Designing a minibinder against a DNA repair methyltransferase

A phenylalanine set between a proline and a glycine, in a surface loop, is the most distinctive residue of this site on methylated-DNA--protein-cysteine methyltransferase. Facing it is a helical minibinder of 75 residues. All structures and binding effects here are model predictions, and experiments might show something different.

Target sequence: MTLYLKQFYESPMGLLSIIVSKEGLVELDFYDPKEDAPDPFGALEQFHPYHEKVKEWLDHYFVGAPIAISFPLAPQGTAFQERVWQLLREIPYGETKTYGQLAQDLSCGSAQAVGQAVGRNPLSILVPCHRVMGKNGELTGYASGLDRKRWLLQHEGITWKEK

Starting binder: NEEEEEEDKELEKLFKKLDKMAKNPGKMSEEELDSLLIKLFKIARELKRKKRNPQLKRMIKYVQAFQRALLKKQQ

The predicted pose of the binder on its target:
């Protein structure tokens, strides 16, 4: 049986919504309480031990002392999307890859298709799509806004080129 | 358009059925609630993808009511 439960976390860049099931972390994404848009899981605002593990991971990330993930991940996507997200997880803290490099690693002829999958990442920060850069280190789109991407890159000591 | 109108008619039929079921969700077995929720999650994902926000908001009220009933049975 699948119950979806959510908790909130206050980050330096705004509120994060953490949605879990018994399968693991399902969604980690920025949340604007003024818009109060429903998630498609109908998650109930209740505690699960996985919320505590995710919050612990976030605490360590934001103090610059990242730790290993100690809880299951259950993002929901196509086989291609999940492969892209797995490759993103392999980009170390403080390092970057370009969309072209990711496409090459996937043996995919379309950096555009890779970019679409990167933008559909349901696990912000933890699956580090902010570490994906345009050609020549150019700052390019981020689903949660370029100001948040700049914050994350600066936090990790990464330099970038402005457009 | 004609396709969207047909989808709305089918969705309204579903909402009327859900209205009846949501009056006393505790009467449903754990297995019935689970089967229903799996179906409703799929519909809610489609409503979100198609940006059908009023219908999505209505669907989520039913989903949450049934999830609360299921949670209560597992206490």
């Amino acid at each position: 049986m699948t119950l979806y439960l959510k908790q909130f976390y206050e980050s330096p860049m705004g509120l994060l919504s953490i949605i879990v099931s018994k399968e693991g972390l399902v969604e980690l994404d920025f949340y604007d309480p003024k818009e109060d848009a429903p998630d498609p899981f109908g998650a109930l605002e209740q505690f699960h031990p996985y919320h505590e593990k995710v919050k612990e991971w976030l605490d360590h990330y934001f103090v610059g002392a990242p730790i290993a993930i100690s809880f299951p991940l259950a993002p929901q996507g196509t086989a291609f999307q999940e492969r892209v997200w797995q490759l993103l997880r392999e980009i170390p803290y403080g390092e970057t890859k370009t969309y072209g490099q990711l496409a090459q690693d996937l043996s995919c002829g379309s950096a555009q298709a890779v970019g679409q999958a990167v933008g559909r990442n349901p696990l912000s920060i933890l699956v580090p799509c902010h570490r994906v850069m345009g050609k020549n280190g150019e700052l390019t789109g981020y689903a949660s806004g370029l100001d948040r991407k700049r914050w994350l890159l600066q936090h990790e000591g990464i330099t970038w080129k402005e457009k | 358009n004609e396709e969207e109108e047909e989808e709305d008619k089918e969705l309204e039929k579903l909402f009327k059925k859900l209205d009846k079921m949501a009056k006393n969700p505790g009467k449903m077995s754990e297995e019935e609630l689970d089967s229903l929720l799996i179906k409703l999650f799929k519909i809610a994902r489609e409503l979100k993808r198609k940006k059908r926000n009023p219908q999505l908001k209505r669907m989520i009220k039913y989903v949450q009511a049934f999830q609360r009933a299921l949670l209560k049975k597992q206490q």

At the start, the binder's helix 2 lays its own F41 against target Y4 and F41, with A44 and K48 on target P40. From helix 3, L56, K57 and I60 gather around target P38, Q64 and R68 touch target L44, and L70 and L71 cover the target's N-terminus. Binder Q67 hydrogen-bonds to the target backbone at Y4, F41 and G42. Every substitution is in the binder, and each candidate is built on, and compared with, the best design so far, called the current lead.

Candidate 1, K48F/Q74W, leaves predicted affinity about the same. The phenylalanine rests on target P40 as the lysine did, and the tryptophan lies against target M1 and L3, which the glutamine only grazed. Added contact need not bring a net gain, and the starting design remains the current lead.

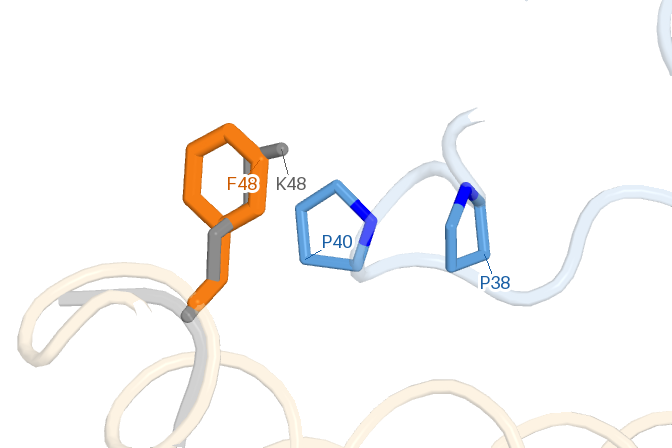
K48F beside target P38 and P40, with the old side chain in gray, the new one in orange and target residues in blue. Only one of the repeated predictions is pictured each time, with dashes for its possible hydrogen bonds; the text goes by what most predictions agree on, which may be fewer bonds.

Candidate 2, L56V/R68M, is expected to reduce affinity. Binder L56 sat on target P38 and R68 on target L44, but the variant cannot be placed reliably. The shorter valine may fail to reach the proline, though either substitution could be responsible.

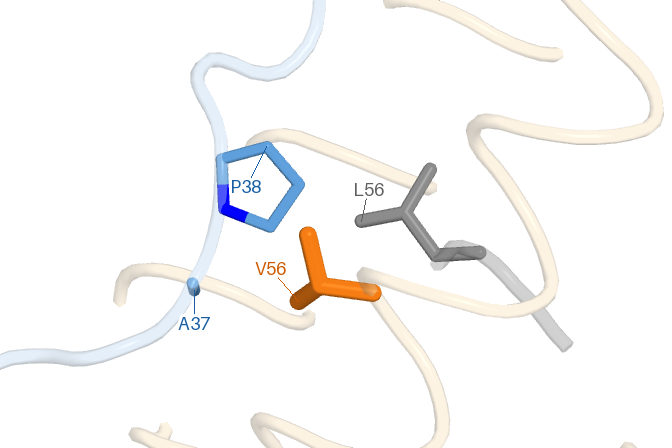
L56V near target A37 and P38.

For candidate 3, D34T/Q64E/L71A, predicted affinity is lower. Binder D34 only brushed the target, whereas Q64 touched target G42 and L44, and L71 covered target L3. The new pose is uncertain, so the loss of leucine's nonpolar surface is just one plausible cause.

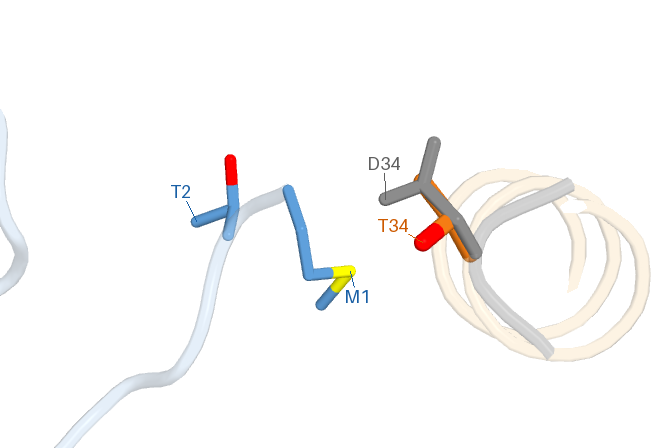
D34T near target M1 and T2, with the variant overlaid on the earlier pose.

Candidate 4, D34G/Q64L, is expected to hurt badly. No dependable pose shows whether leucine takes over the glutamine's contacts with target G42 and L44. Glycine tends to destabilize helices, so it may also weaken helix 2.

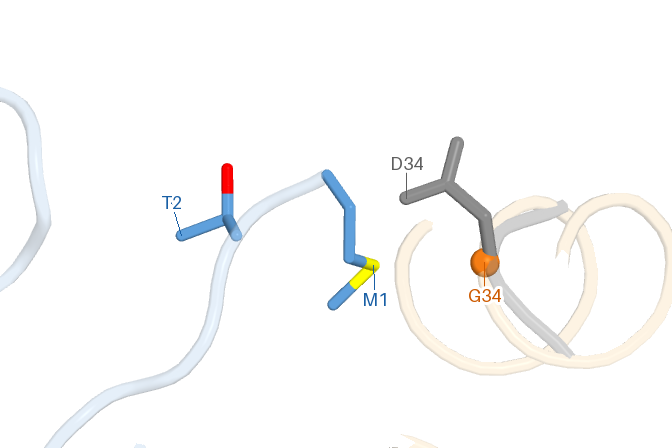
D34G near target M1 and T2, with the variant overlaid on the earlier pose.

With I60T/L70W, candidate 5 has lower predicted affinity. Binder I60 spanned target P38, P40 and G42, and L70 lay on target M1 and L3. The new contacts are unresolved, but a polar threonine may suit the prolines poorly, or tryptophan may crowd the target's N-terminus.

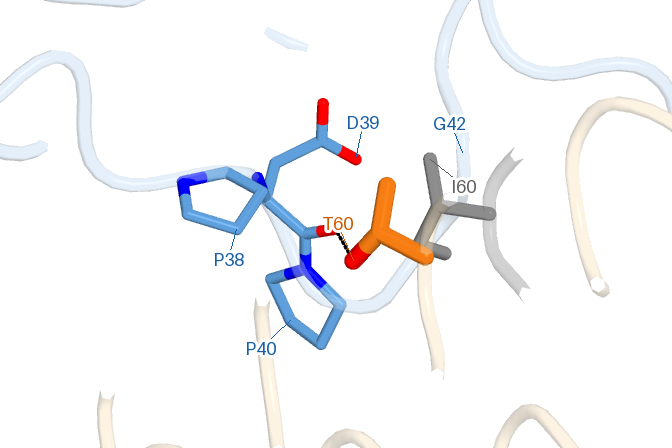
I60T beside target P38, D39, P40 and G42.

Candidate 6, Q64V/L70Y, is expected to reduce affinity. It alters the side chains facing target G42, L44, M1 and L3, and no clear binding arrangement emerges. Valine's modest helix preference or the larger ring could be at fault. The starting design is still the current lead.

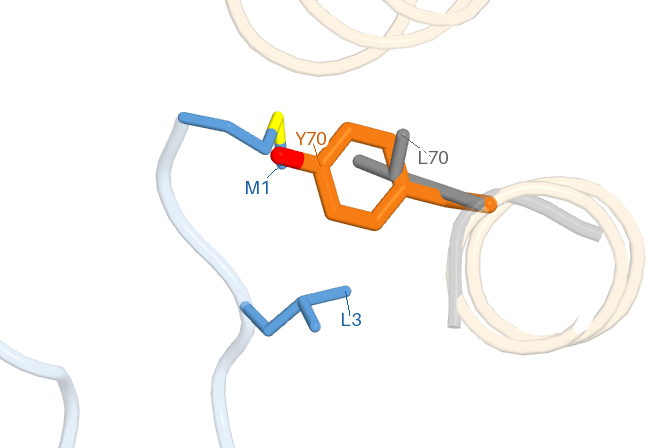
L70Y near target M1 and L3, with the variant overlaid on the earlier pose.

Candidate 7, R45I, is expected to enhance affinity and becomes the current lead. The arginine only skimmed target P40, F41 and Q76, while isoleucine settles on P40. Binder L37 and I38 now reach target T2, and binder K48 hydrogen-bonds to the backbone of target P38. This lone substitution earns the credit, probably because a compact nonpolar side chain matches a proline ring better than a long charged one.

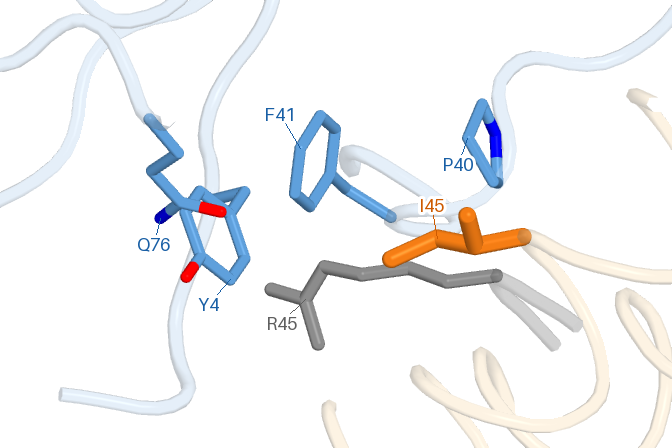
R45I among target Y4, P40, F41 and Q76.

Candidate 8, F41W/R49Y, makes little difference to predicted affinity and is set aside. Tryptophan keeps the phenylalanine's packing and adds a hydrogen bond to the backbone of target F41. Tyrosine lies against target R120 and bonds to its backbone, where the arginine had no steady partner. Salt bridges form from binder E46 and K48 to target R120 and E27, respectively, but binder D34, L37 and I38 let go of target T2, perhaps cancelling the gains.

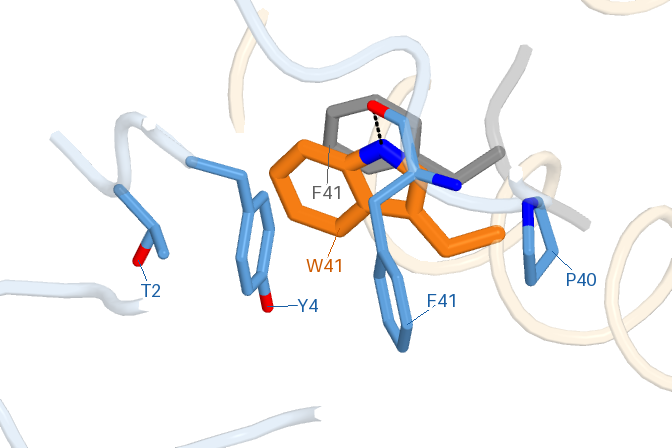
Binder F41W beside target T2, Y4, P40 and F41.

Candidate 9 is F41W/R49Y/Q67R, and predicted affinity is much lower. Only Q67R separates it from candidate 8, so arginine is the costly change in this setting. Binder Q67 bonded to the backbone of target F41 and touched target L44. Without a trustworthy new pose, the contacts cannot explain the drop.

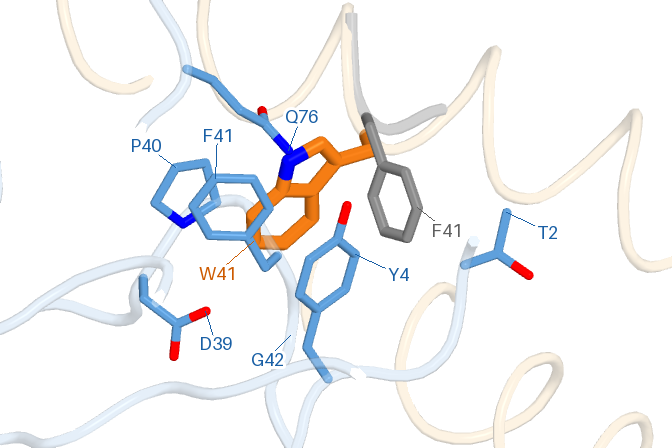
Binder F41W near target Y4, P40 and F41, with the variant overlaid on the earlier pose.

Candidate 10, L56W/Q67W/L71E, is expected to reduce affinity sharply. The original residues met target P38, F41, L44 and L3, and the variant finds no convincing placement. Two bulky rings and a charge facing target L3 are all possible liabilities. Candidate 7 remains the current lead.

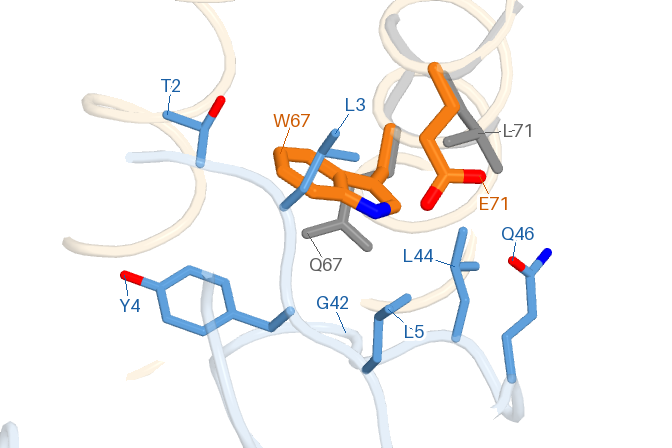
Q67W and L71E near target L3, Y4, G42 and L44, with the variant overlaid on the earlier pose.

Candidate 11, D34E/R49Y, is expected to help, and both substitutions are carried forward. The pose shifts: binder D34 had bonded to target T2, whereas E34 just grazes target M1, and helix 2 gives up its packing on T2. Binder Y49 engages target R120, binder I45 reaches target F41, and the salt bridges of candidate 8 return. That candidate made a similar trade without benefit, so the contacts do not fully explain the difference.

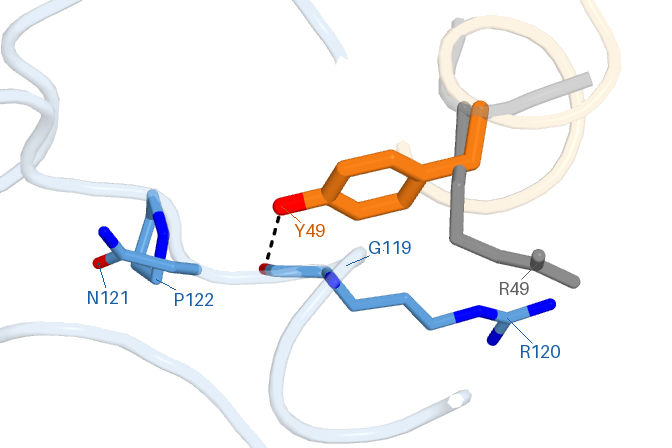
R49Y beside target G119, R120, N121 and P122, with the old binder overlaid on the new pose.

For candidate 12, I60V/Q64K, predicted affinity is higher, making it the current lead. Valine keeps the isoleucine's contacts with target P38 and P40. Lysine rests on target G42, which the glutamine by now hardly reached, and binder L37 picks up target M1. Lysine's long chain, or its charge near an acidic loop, may contribute, but the two substitutions are not tested apart.

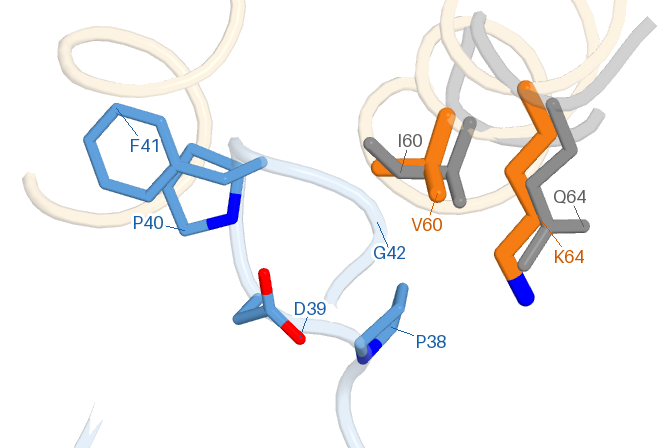
I60V and Q64K along the target loop from P38 to G42.

Candidate 13, K57R/Q67R, is expected to enhance affinity and takes over as the current lead. Binder R57 stays on target P38 and adds hydrogen bonds to the backbone of target E35 and D36, a job suited to arginine's several donors. Binder R67 trades the glutamine's backbone bond at target F41 for one at G42, and lies against target M1 and L44. Binder N53 also bonds to target E35, while binder L71 replaces L37 and Q74 on target M1. Since Q67R was costly in candidate 9, its effect may depend on the shifted pose or its new neighbours.

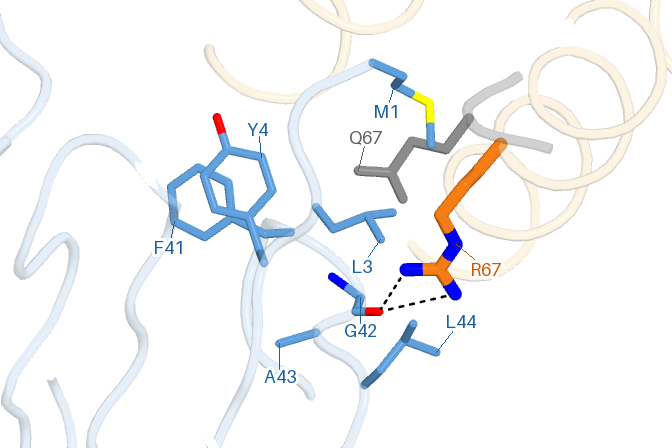
Q67R among target M1, F41, G42 and L44.

With K64S/R67Y/L71V, candidate 14 has far lower predicted affinity. Serine and valine lose the contacts their longer predecessors made with target G42 and M1, respectively. Tyrosine touches target M1 and L3 but lacks the arginine's hold on target G42 and L44. Together these changes probably loosen helix 3 from the site.

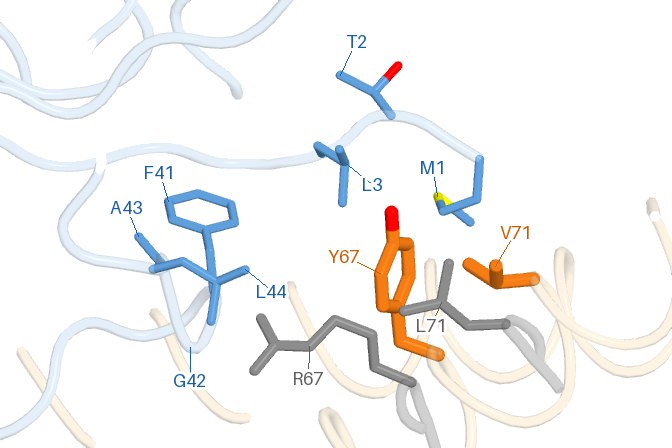
R67Y and L71V near target M1, L3, G42 and L44.

Candidate 15, D8N/Y49W/L70A, is expected to help and becomes the current lead. Tryptophan keeps the tyrosine's contact with target R120 and extends to target Q81. Alanine still touches target M1, as binder E34 now does, and binder position 8 has no steady contact before or after. The broader ring is an appealing explanation, though it is not tested alone.

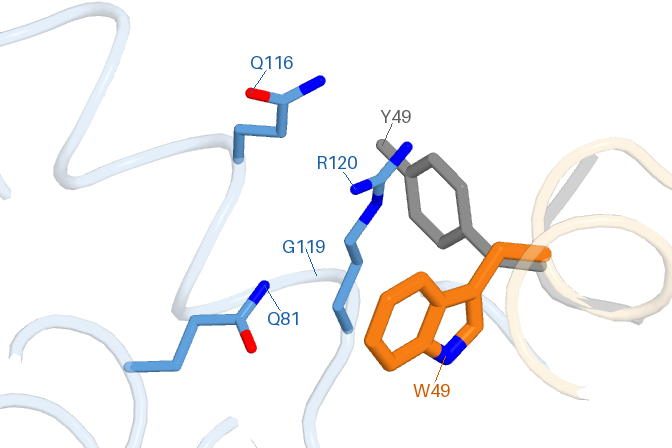
Y49W beside target Q81, Q116, G119 and R120.

Candidate 16, K27E/F41W/W49Y, is expected to hurt and is not kept. Returning to tyrosine gains a backbone bond to target R120 but gives up target Q81. Binder W41 meets the same target Y4 and F41 as before, and binder position 27 stays out of the interface. The result fits a preference for tryptophan at 49 without proving it.

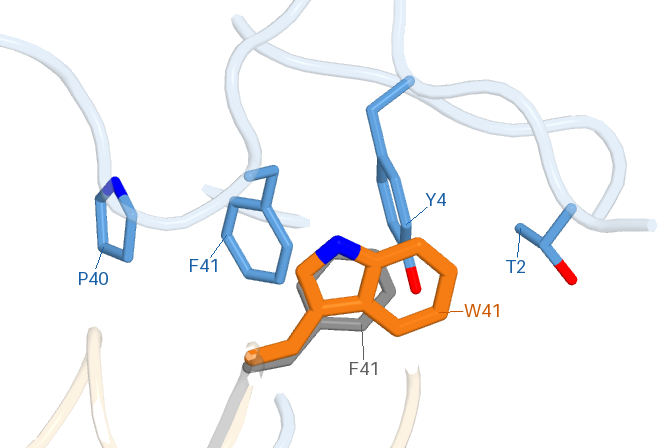
Binder F41W with target T2, Y4, P40 and F41.

Candidate 17 carries L56Y/R67H, and predicted affinity is much lower. Binder L56 sat on target P38, and R67 spanned target M1, G42 and L44. The variant's position is uncertain, but histidine may be too short for that span, or tyrosine too large beside the proline.

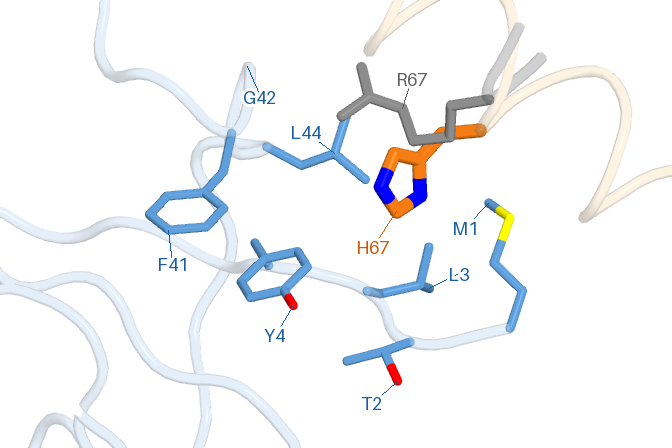
R67H near target M1, F41, G42 and L44, with the variant overlaid on the earlier pose.

Candidate 18, F41V/I45S, is expected to reduce affinity greatly. Valine keeps target F41 but loses target Y4, and serine keeps target P40 but loses target F41. Binder R67 gains a backbone bond to target F41 while leaving target L44. Shrinking both side chains probably hollows out the nonpolar centre of the interface.

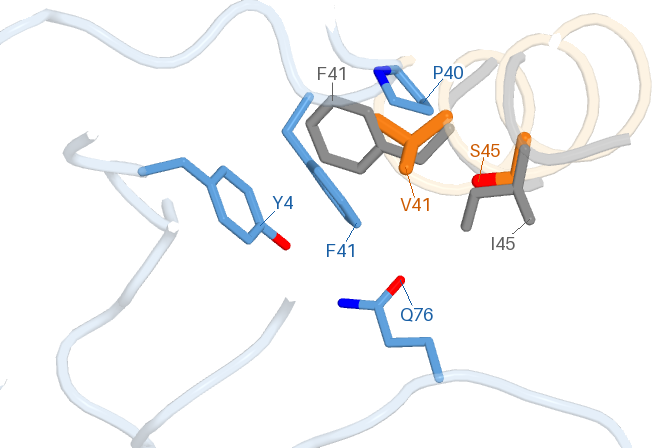
Binder F41V and I45S facing target Y4, P40, F41 and Q76.

The best design overall is candidate 15, which differs from the start by D8N/D34E/R45I/R49W/K57R/I60V/Q64K/Q67R/L70A. Its predicted affinity is far higher than the starting design's, and its interface is modelled with confidence.

Final binder: NEEEEEENKELEKLFKKLDKMAKNPGKMSEEELESLLIKLFKIAIELKWKKRNPQLRRMVKYVKAFRRAALKKQQ

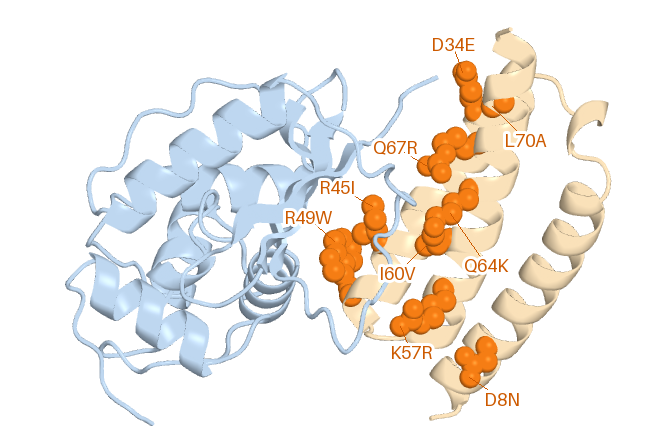
The whole final complex, with the target in pale blue, the binder in pale orange and side chains that differ from the start as orange spheres.

The predictions favor a nonpolar centre over target Y4, P38, P40 and F41. On the binder, that means phenylalanine at 41, alanine at 44, isoleucine at 45, leucine at 56 and valine or isoleucine at 60, with the cleanest evidence at 45. Around this centre they favor long side chains: tryptophan at 49 for target Q81 and R120, lysine at 64 against target G42, and arginines at 57 and 67 to bond with the target's loop backbone, although arginine at 67 depends on its surroundings. Binder E46 pairs with target R120, and binder K48 with target E27 and D29, while binder E34, A70 and L71 cover the target's N-terminus.

The predictions disfavor designs that shrink binder positions 41 and 45 together, put a polar residue at 60, shorten 71, or place aromatic rings at 56, 67 or 70. These warnings come from combined substitutions, so each is less certain for any one position than for the combination tested.